# Recognition of an AbiEi antitoxin domain protein by a nanobody

A surface that mixes hydrocarbon with charge poses a double problem: a partner must cover the nonpolar groups while compensating any polar ones it deprives of water. The site considered here, on the transcriptional regulator AbiEi antitoxin N-terminal domain-containing protein from Halomonas, sets a tryptophan and several aliphatic side chains among glutamates and a lysine.

Target sequence: MQVSIPERAVLEWIAVTPNKLLFSSELVDAFGGLNTLRPRRLQVLLEGCRSVRTKRAFLVLARHAGHAWYGRLEPRRLDLGKGKRQLCQGGKLDREYHVTVPEEFLHAD

Starting nanobody (VHH): QVQLQESGGGLVQAGSSLRLACAATGSSFSIIVFGWYRQAPGKQRGMVAIITASYRTDYADSVKGRFTISRDNAKNTVYLQMNSLKPEDTATYYCHAVLLLSGAKSAQPGFYWGQGTQVTVSS

Predicted complex (target, then binder):
């Protein structure tokens, strides 16, 4: 059994979680407990991540959780791809990361 | 430390059934999400079925109606009942768990994979 560092493990978790469950209370609550992730490590992993879906989903969840390390990330350095993507049915388009998410996860004004 | 152990794999003929089990062992945890994933040679690992602590489920389209995921929280065990098996179901099946460790500290999640169990379905 391989155990990834927490920063890699959370990205892998998002990568293997279907859209239907991505914003479930269990995932959101678990994500809320990730207050000790290391932003420089996260930044390196995000820069090397090839999945636009994984990166956009992670950033929306991180922004919503409001962890201190989120503010230290540099999303503008990431390849976030082009175009809109849908992460849920019936949601609204997030203007920052261009993904359709449940309304409670939208960027606050 | 938490360990995941899969069991129940094997070689069967098409049309047969198998039941996989994955038990989580260790101290002081609760499991938020269990999942079964599979990987055939030369392919990427893909989701088969997921079940949450509130019993919400999702399945890959290729297994809907044939496979059923369930969990026994008292035993920290997830099951995959696989009916009407087809040769294309042949793969290594991996258990995955997201869990909360230790009740005395912050509820940080842990992420664990099992070592896998082989399922081979002959035509």
């Amino acid at each position: 059994m391989q155990v990834s560092i927490p920063e890699r493990a959370v990205l892998e978790w998002i990568a293997v979680t279907p859209n239907k469950l991505l914003f479930s209370s269990e995932l959101v609550d678990a994500f809320g407990g990730l207050n000790t992730l290391r932003p420089r490590r996260l930044q390196v992993l995000l820069e090397g991540c090839r999945s636009v879906r994984t990166k956009r989903a992670f950033l929306v969840l991180a922004r919503h959780a409001g962890h201190a390390w989120y503010g230290r990330l540099e999303p503008r350095r990431l390849d976030l791809g082009k175009g809109k993507r849908q992460l849920c049915q019936g949601g609204k388009l997030d203007r920052e990361y261009h993904v359709t998410v449940p309304e409670e996860f939208l960027h606050a004004d | 430390q938490v360990q995941l152990q899969e069991s129940g794999g094997g070689l069967v003929q098409a049309g047969s059934s198998l039941r996989l089990a994955c038990a989580a062992t260790g101290s002081s945890f609760s499991i938020i999400v269990f999942g079964w994933y599979r990987q055939a040679p030369g392919k990427q690992r893909g989701m088969v079925a997921i079940i949450t602590a509130s019993y919400r489920t999702d399945y890959a389209d290729s297994v809907k109606g044939r496979f059923t995921i369930s969990r026994d929280n008292a035993k920290n065990t997830v099951y995959l009942q696989m009916n009407s098996l087809k040769p294309e179901d042949t793969a290594t099946y991996y258990c995955h768990a997201v869990l909360l460790l230790s009740g005395a500290k912050s509820a940080q999640p842990g992420f664990y994979w099992g070592q896998g169990t082989q399922v081979t379905v002959s035509s």

All structures and outcomes below come from a computational model and, though plausible, have not been verified by measurement. Numbering is sequential along each chain and follows no antibody scheme.

Initially, the binder's CDR2 lies against target Pro18, Lys20, Leu21 and Glu26, while CDR3 covers the target helix bearing Ala9, Val10 and Trp13. Each candidate is made from and compared with the baseline, the best design so far.

1. S30I in CDR1 and T52L in CDR2 together rank better and are carried forward. Binder position 30 makes no lasting contact before or after. Leu52 gives up threonine's hydrogen bond to target Glu26 and rests against both that residue and Leu21. A better nonpolar fit is plausible, but neither mutation is tested alone.

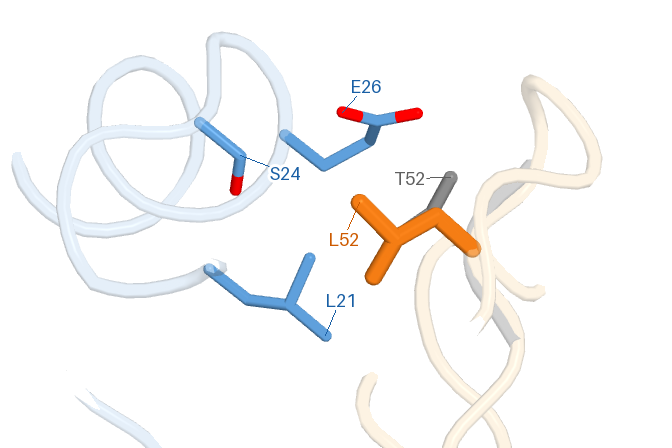
T52L beside target Leu21, Ser24 and Glu26, with the old side chain gray, the new one orange and target residues blue. Only one of the repeated predictions is pictured each time, with dashes for its possible hydrogen bonds; the discussion ignores those that don't recur across predictions.

2. D58Y in CDR2 is computed to be unfavorable. Aspartate touches target Pro18, Lys20 and Leu21, whereas tyrosine misses Pro18. Binder Arg56 loses its hydrogen bond to the target Lys20 backbone, and binder Lys64 approaches that lysine's like charge. On this baseline, the ring seems to unsettle its neighbors.

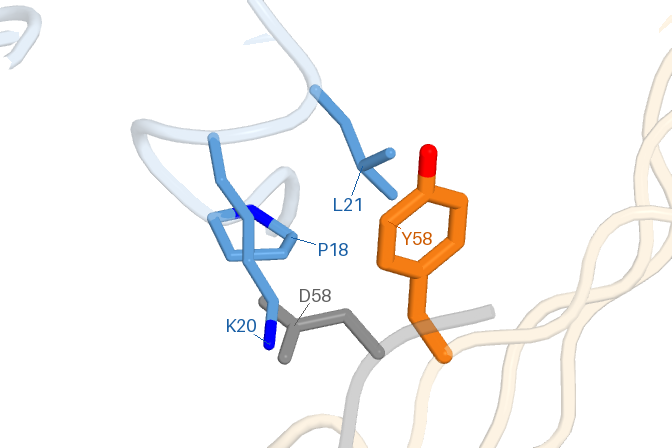
D58Y with target Pro18, Lys20 and Leu21.

3. F111V in CDR3 ranks worse. Valine keeps target Ala9 and Trp13 but no longer reaches Val10, and binder Pro109 leaves target Ala30 and Gly33. Other interactions appear, including a hydrogen bond from binder Ser106 to target Thr36, so the contacts offer no single cause.

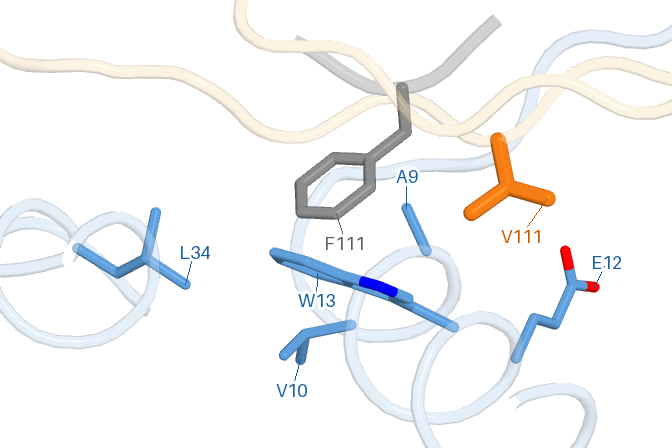
F111V with target Ala9, Val10, Glu12, Trp13 and Leu34.

4. S54D in CDR2, combined with Q108Y in CDR3, is predicted to be strongly deleterious, and no reliable complex emerges. In the baseline, Ser54 hydrogen-bonds to target Glu26, while Gln108 only grazes target Gly33, Asn35 and Thr36. Repulsion between the new aspartate and Glu26 is a reasonable suspect, although the tyrosine may contribute.

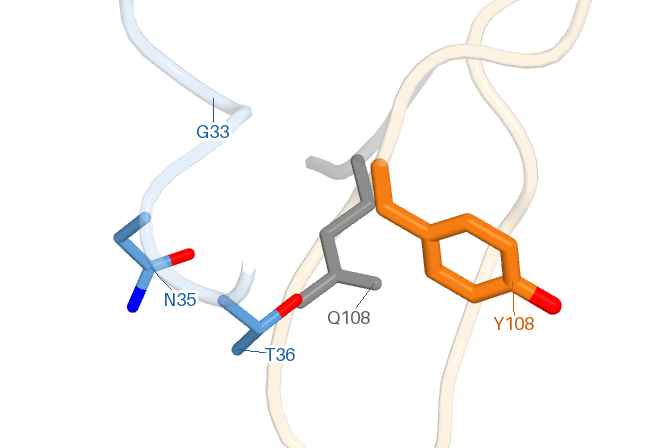
Q108Y near target Gly33, Asn35 and Thr36.

5. A107P in CDR3 is predicted to diminish binding. Both residues merely brush target Gly33, and binder Ile32 gains contact with target Ala30, which does not explain the decline. Proline's restricted backbone may suit this part of the loop poorly.

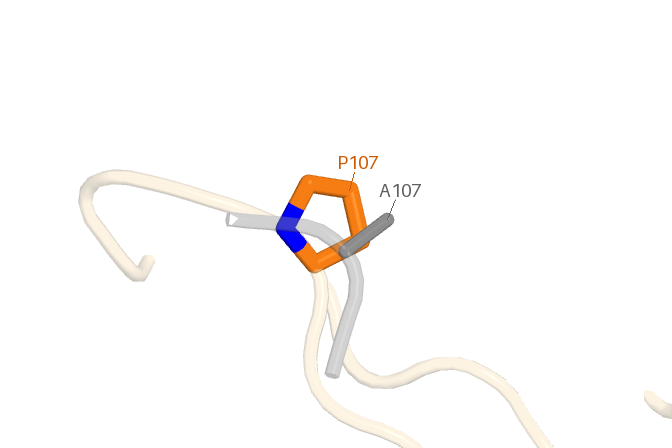
A107P, with no target residue close enough to be drawn.

6. T57L in CDR2 is computed to be favorable and joins the baseline. Threonine skims target Lys20, and leucine is similarly peripheral to Lys20 and Leu21. The benefit is probably indirect: binder Asp58 forms a salt bridge with target Lys20, the binder Ala53 backbone hydrogen-bonds to target Glu26, and binder Gln3 meets target Met1.

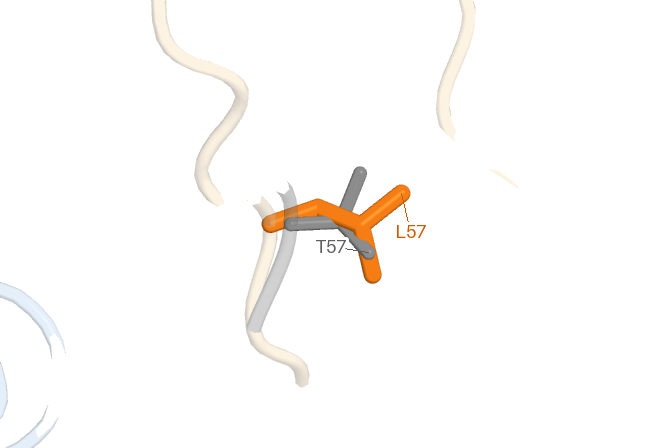
T57L, with no target residue within drawing distance.

7. F111S in CDR3 is predicted to boost binding and is retained. Phenylalanine covers target Ala9, Val10 and Trp13; serine keeps Ala9 and hydrogen-bonds to Glu12 on the same helix. Binder Ile32 now reaches target Trp13, and both it and binder Leu52 meet target Leu27, although some contacts lapse, including binder Met47 with target Pro18. The small hydroxyl side chain may both satisfy the carboxylate and let the other loops settle closer.

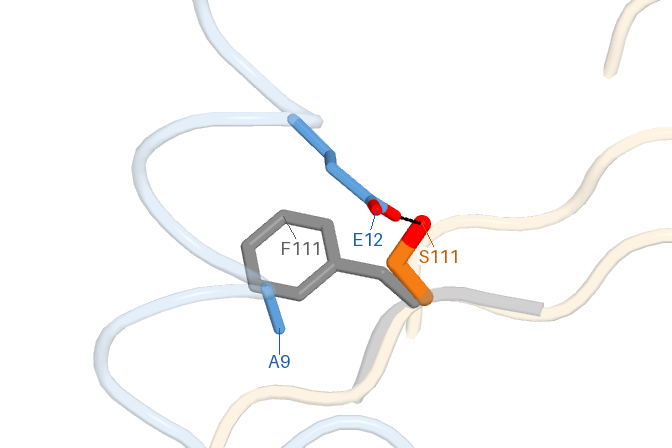
F111S beside target Ala9 and Glu12, with the old binder laid onto the new pose.

8. D58E is predicted to be neutral, so the baseline keeps aspartate. Glutamate stays against target Pro18 and Leu21 but loses Lys20 and the salt bridge. That ion pair apparently contributes little on balance, as is common where water competes for the charges.

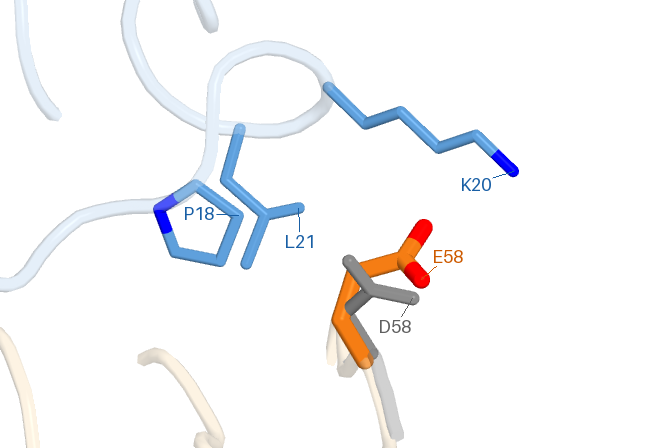
D58E with target Pro18, Lys20 and Leu21.

9. L100M in CDR3 ranks worse. Leucine makes only glancing contact with target Ala30 and Leu34, while methionine lies against Trp13 and Ala30. Meanwhile binder Ile32 and Leu52 lose target Leu27, and binder Pro109 loses target Leu37. The longer reach seems to come at the expense of the surrounding fit.

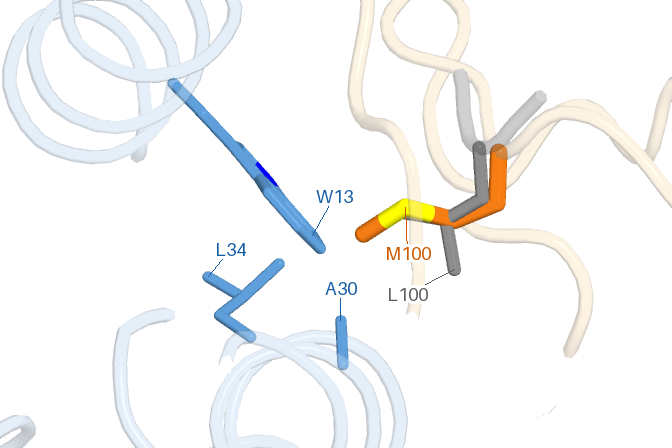
L100M among target Trp13, Ala30 and Leu34.

10. D58K in CDR2 with P109T in CDR3 is computed to be highly unfavorable, and the binder cannot be placed with confidence. Lysine would face target Lys20 with a like charge. Threonine would bring a hydroxyl and a looser backbone to where proline nestles among target Pro6, Leu34 and Leu37. Either change could be responsible.

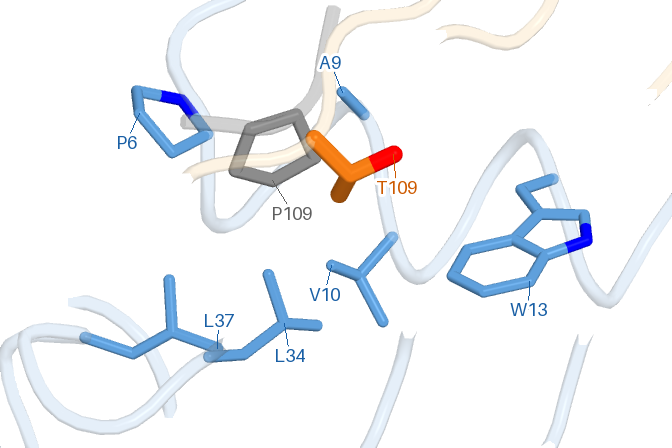
P109T with target Pro6, Ala9, Val10, Trp13, Leu34 and Leu37.

11. I50L in CDR2 ranks far worse. Both isomers rest on target Pro18, and the contacts leave this large effect unexplained. Isoleucine branches nearer the backbone, which may give it a shape that leucine cannot reproduce against this target loop.

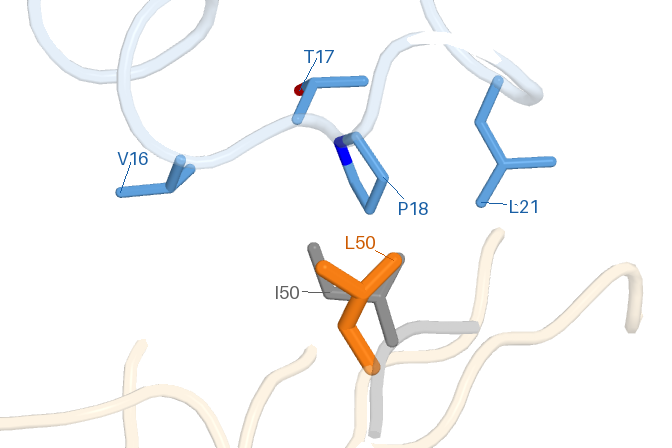
I50L beside target Val16, Thr17, Pro18 and Leu21.

12. S54H in CDR2 is predicted to diminish binding sharply. Serine hydrogen-bonds to target Glu26 through both backbone and hydroxyl, but histidine keeps only the backbone bond. Binder Ala53 also loses its bond to Glu26, and a new salt bridge from binder Arg56 to that glutamate evidently does not compensate. The ring probably crowds a compact carboxylate-binding site.

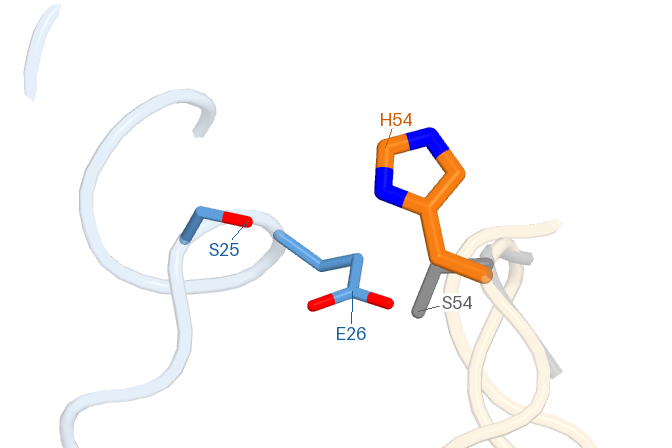
S54H next to target Ser25 and Glu26.

13. L100F and Y112F, both in CDR3, are together predicted to be deleterious. Phe100 engages target Trp13, Ala30 and Leu34 more fully than leucine does, and position 112 stays on target Val3. However, binder Ile32 loses target Trp13 and Leu27, and binder Pro109 loses target Leu37. The resemblance to L100M suggests crowding at position 100, without excluding a cost from Y112F.

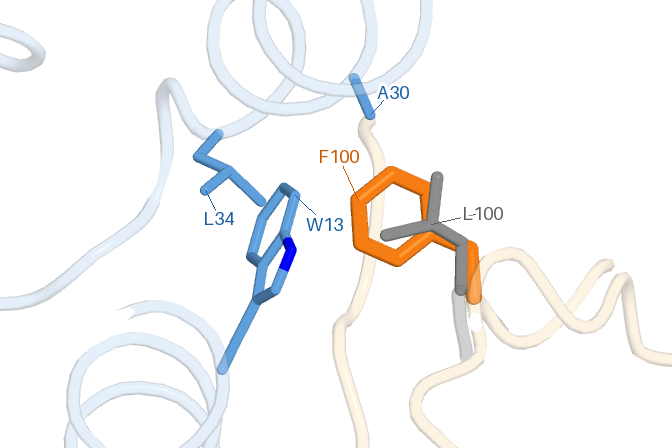
L100F among target Trp13, Ala30 and Leu34.

14. P109W in CDR3 is computed to be very unfavorable. The indole keeps target Leu34 but trades Pro6 and Leu37 for Ala9, Val10, Trp13 and Ala30. Binder Ile32 and Leu52 part from target Leu27, and binder His96 from target Val16. Despite its broad nonpolar contact, tryptophan may act as a wedge.

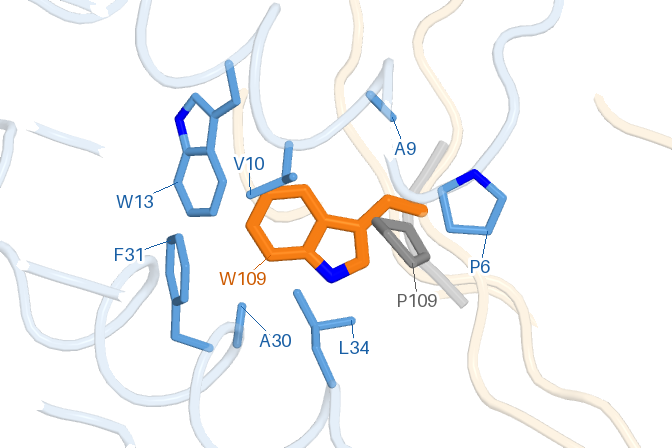
P109W with target Pro6, Ala9, Val10, Trp13, Ala30, Phe31 and Leu34.

15. The candidate carrying A53K in CDR2 and V98Y in CDR3 ranks worse. Lys53 lacks alanine's backbone hydrogen bond to target Glu26 and forms no salt bridge in its place. Tyr98 touches target Trp13 as valine does, but binder Ile32 loses that tryptophan and binder His96 loses target Val16. Added bulk at either position could be the cause.

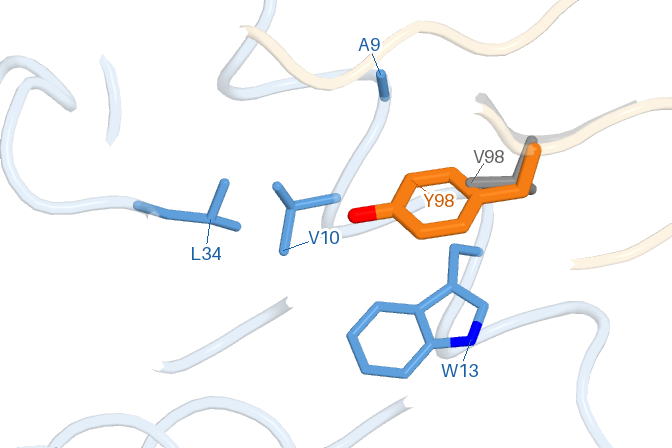
V98Y with target Ala9, Val10, Trp13 and Leu34.

16. S54R is predicted to be deleterious. Arginine keeps the backbone bond to target Glu26 and hydrogen-bonds to target Ser25, but the glutamate loses its bonds to the serine hydroxyl and binder Ala53. Binder Ile32 and Leu52 also leave target Leu27. Hydrogen-bond geometry appears to matter more here than complementary charge.

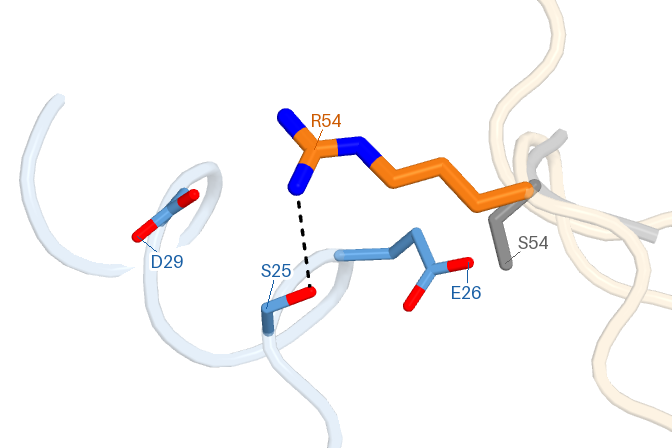
S54R near target Ser25, Glu26 and Asp29.

17. A53L in CDR2 is computed to be unfavorable. The backbone hydrogen bond to target Glu26 gives way to a faint contact, although binder Leu100 gains target Ala30. Lysine at position 53 loses the same bond, suggesting that larger side chains disturb the backbone's approach.

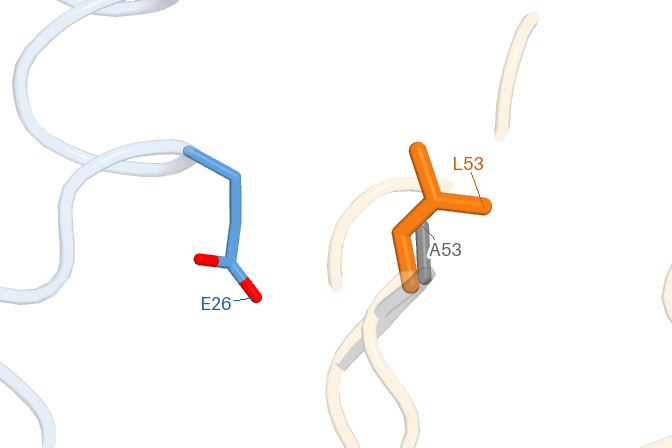
A53L beside target Glu26.

18. D58L and P109A together rank far worse and yield no dependable bound structure. Leucine removes the charge facing target Lys20, while alanine offers less surface and rigidity where proline meets target Pro6, Leu34 and Leu37. The result fits a need for proline, but the two effects cannot be separated.

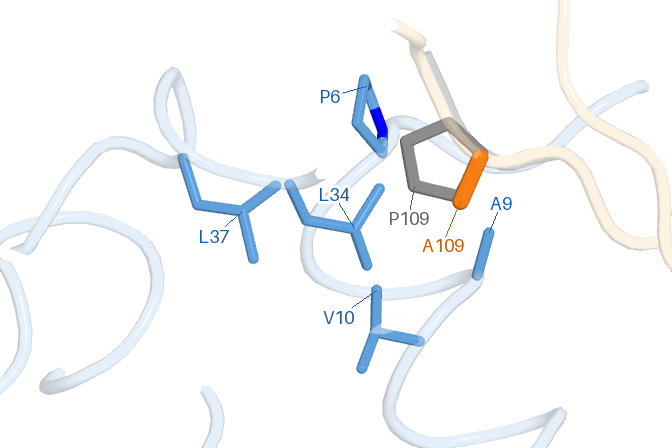
P109A with target Pro6, Ala9, Val10, Leu34 and Leu37.

19. D58Y, now on a baseline containing T57L and F111S, is predicted to be neutral and is not adopted. Tyrosine forfeits the salt bridge but maintains contact with target Pro18, Lys20 and Leu21. In candidate 2 it loses Pro18 and ranks worse, so its cost seems to depend on how the surrounding interface sits.

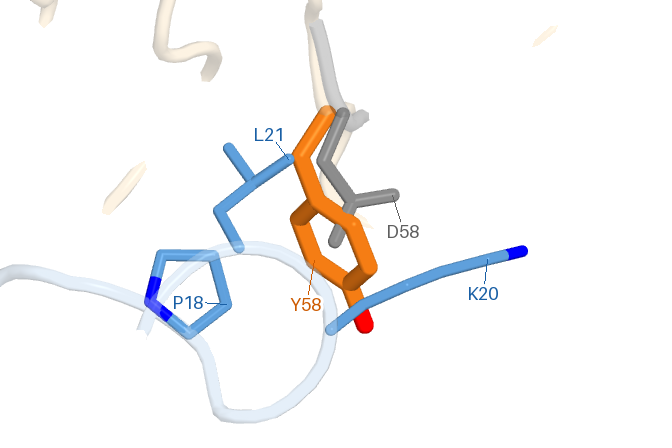
D58Y with target Pro18, Lys20 and Leu21.

The best design overall is candidate 7, which carries S30I, T52L, T57L and F111S. It ranks far better than the starting nanobody, and its interface is predicted with confidence.

Final sequence: QVQLQESGGGLVQAGSSLRLACAATGSSFIIIVFGWYRQAPGKQRGMVAIILASYRLDYADSVKGRFTISRDNAKNTVYLQMNSLKPEDTATYYCHAVLLLSGAKSAQPGSYWGQGTQVTVSS

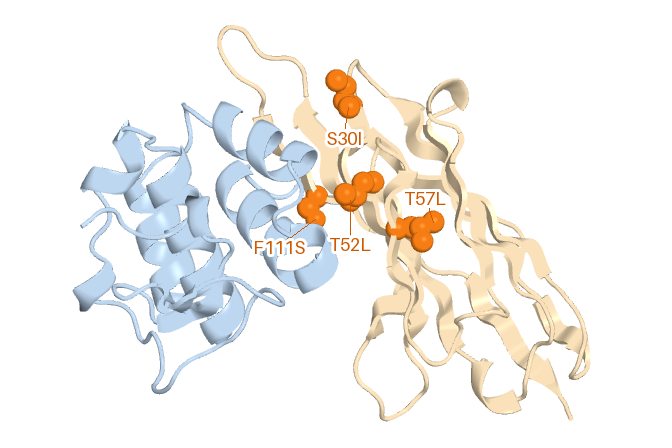
The final complex, with the target pale blue, the binder pale orange and side chains that differ from the start as orange spheres.

The predictions favor a binder that meets the target's glutamates with small hydrogen-bond donors. Binder Ser54 and the Ala53 backbone hold target Glu26, and binder Ser111 serves target Glu12. Aliphatic side chains cover much of the nonpolar surface: binder Ile32 and Val98 on target Trp13, binder Ile32, Val33 and Leu52 on target Leu27, binder Ile50 on target Pro18, and binder Pro109 among target Pro6, Leu34 and Leu37. Leucine is preferred to threonine at peripheral position 57, and in the final setting position 58 accepts aspartate, glutamate or tyrosine.

The predictions disfavor enlarging binder positions 53, 54, 100 and 109, and placing leucine at 50 or proline at 107. Above all, they argue against bulk that gains local contact while pulling the binder away from target Leu27 or breaking its hydrogen bonds to target Glu26.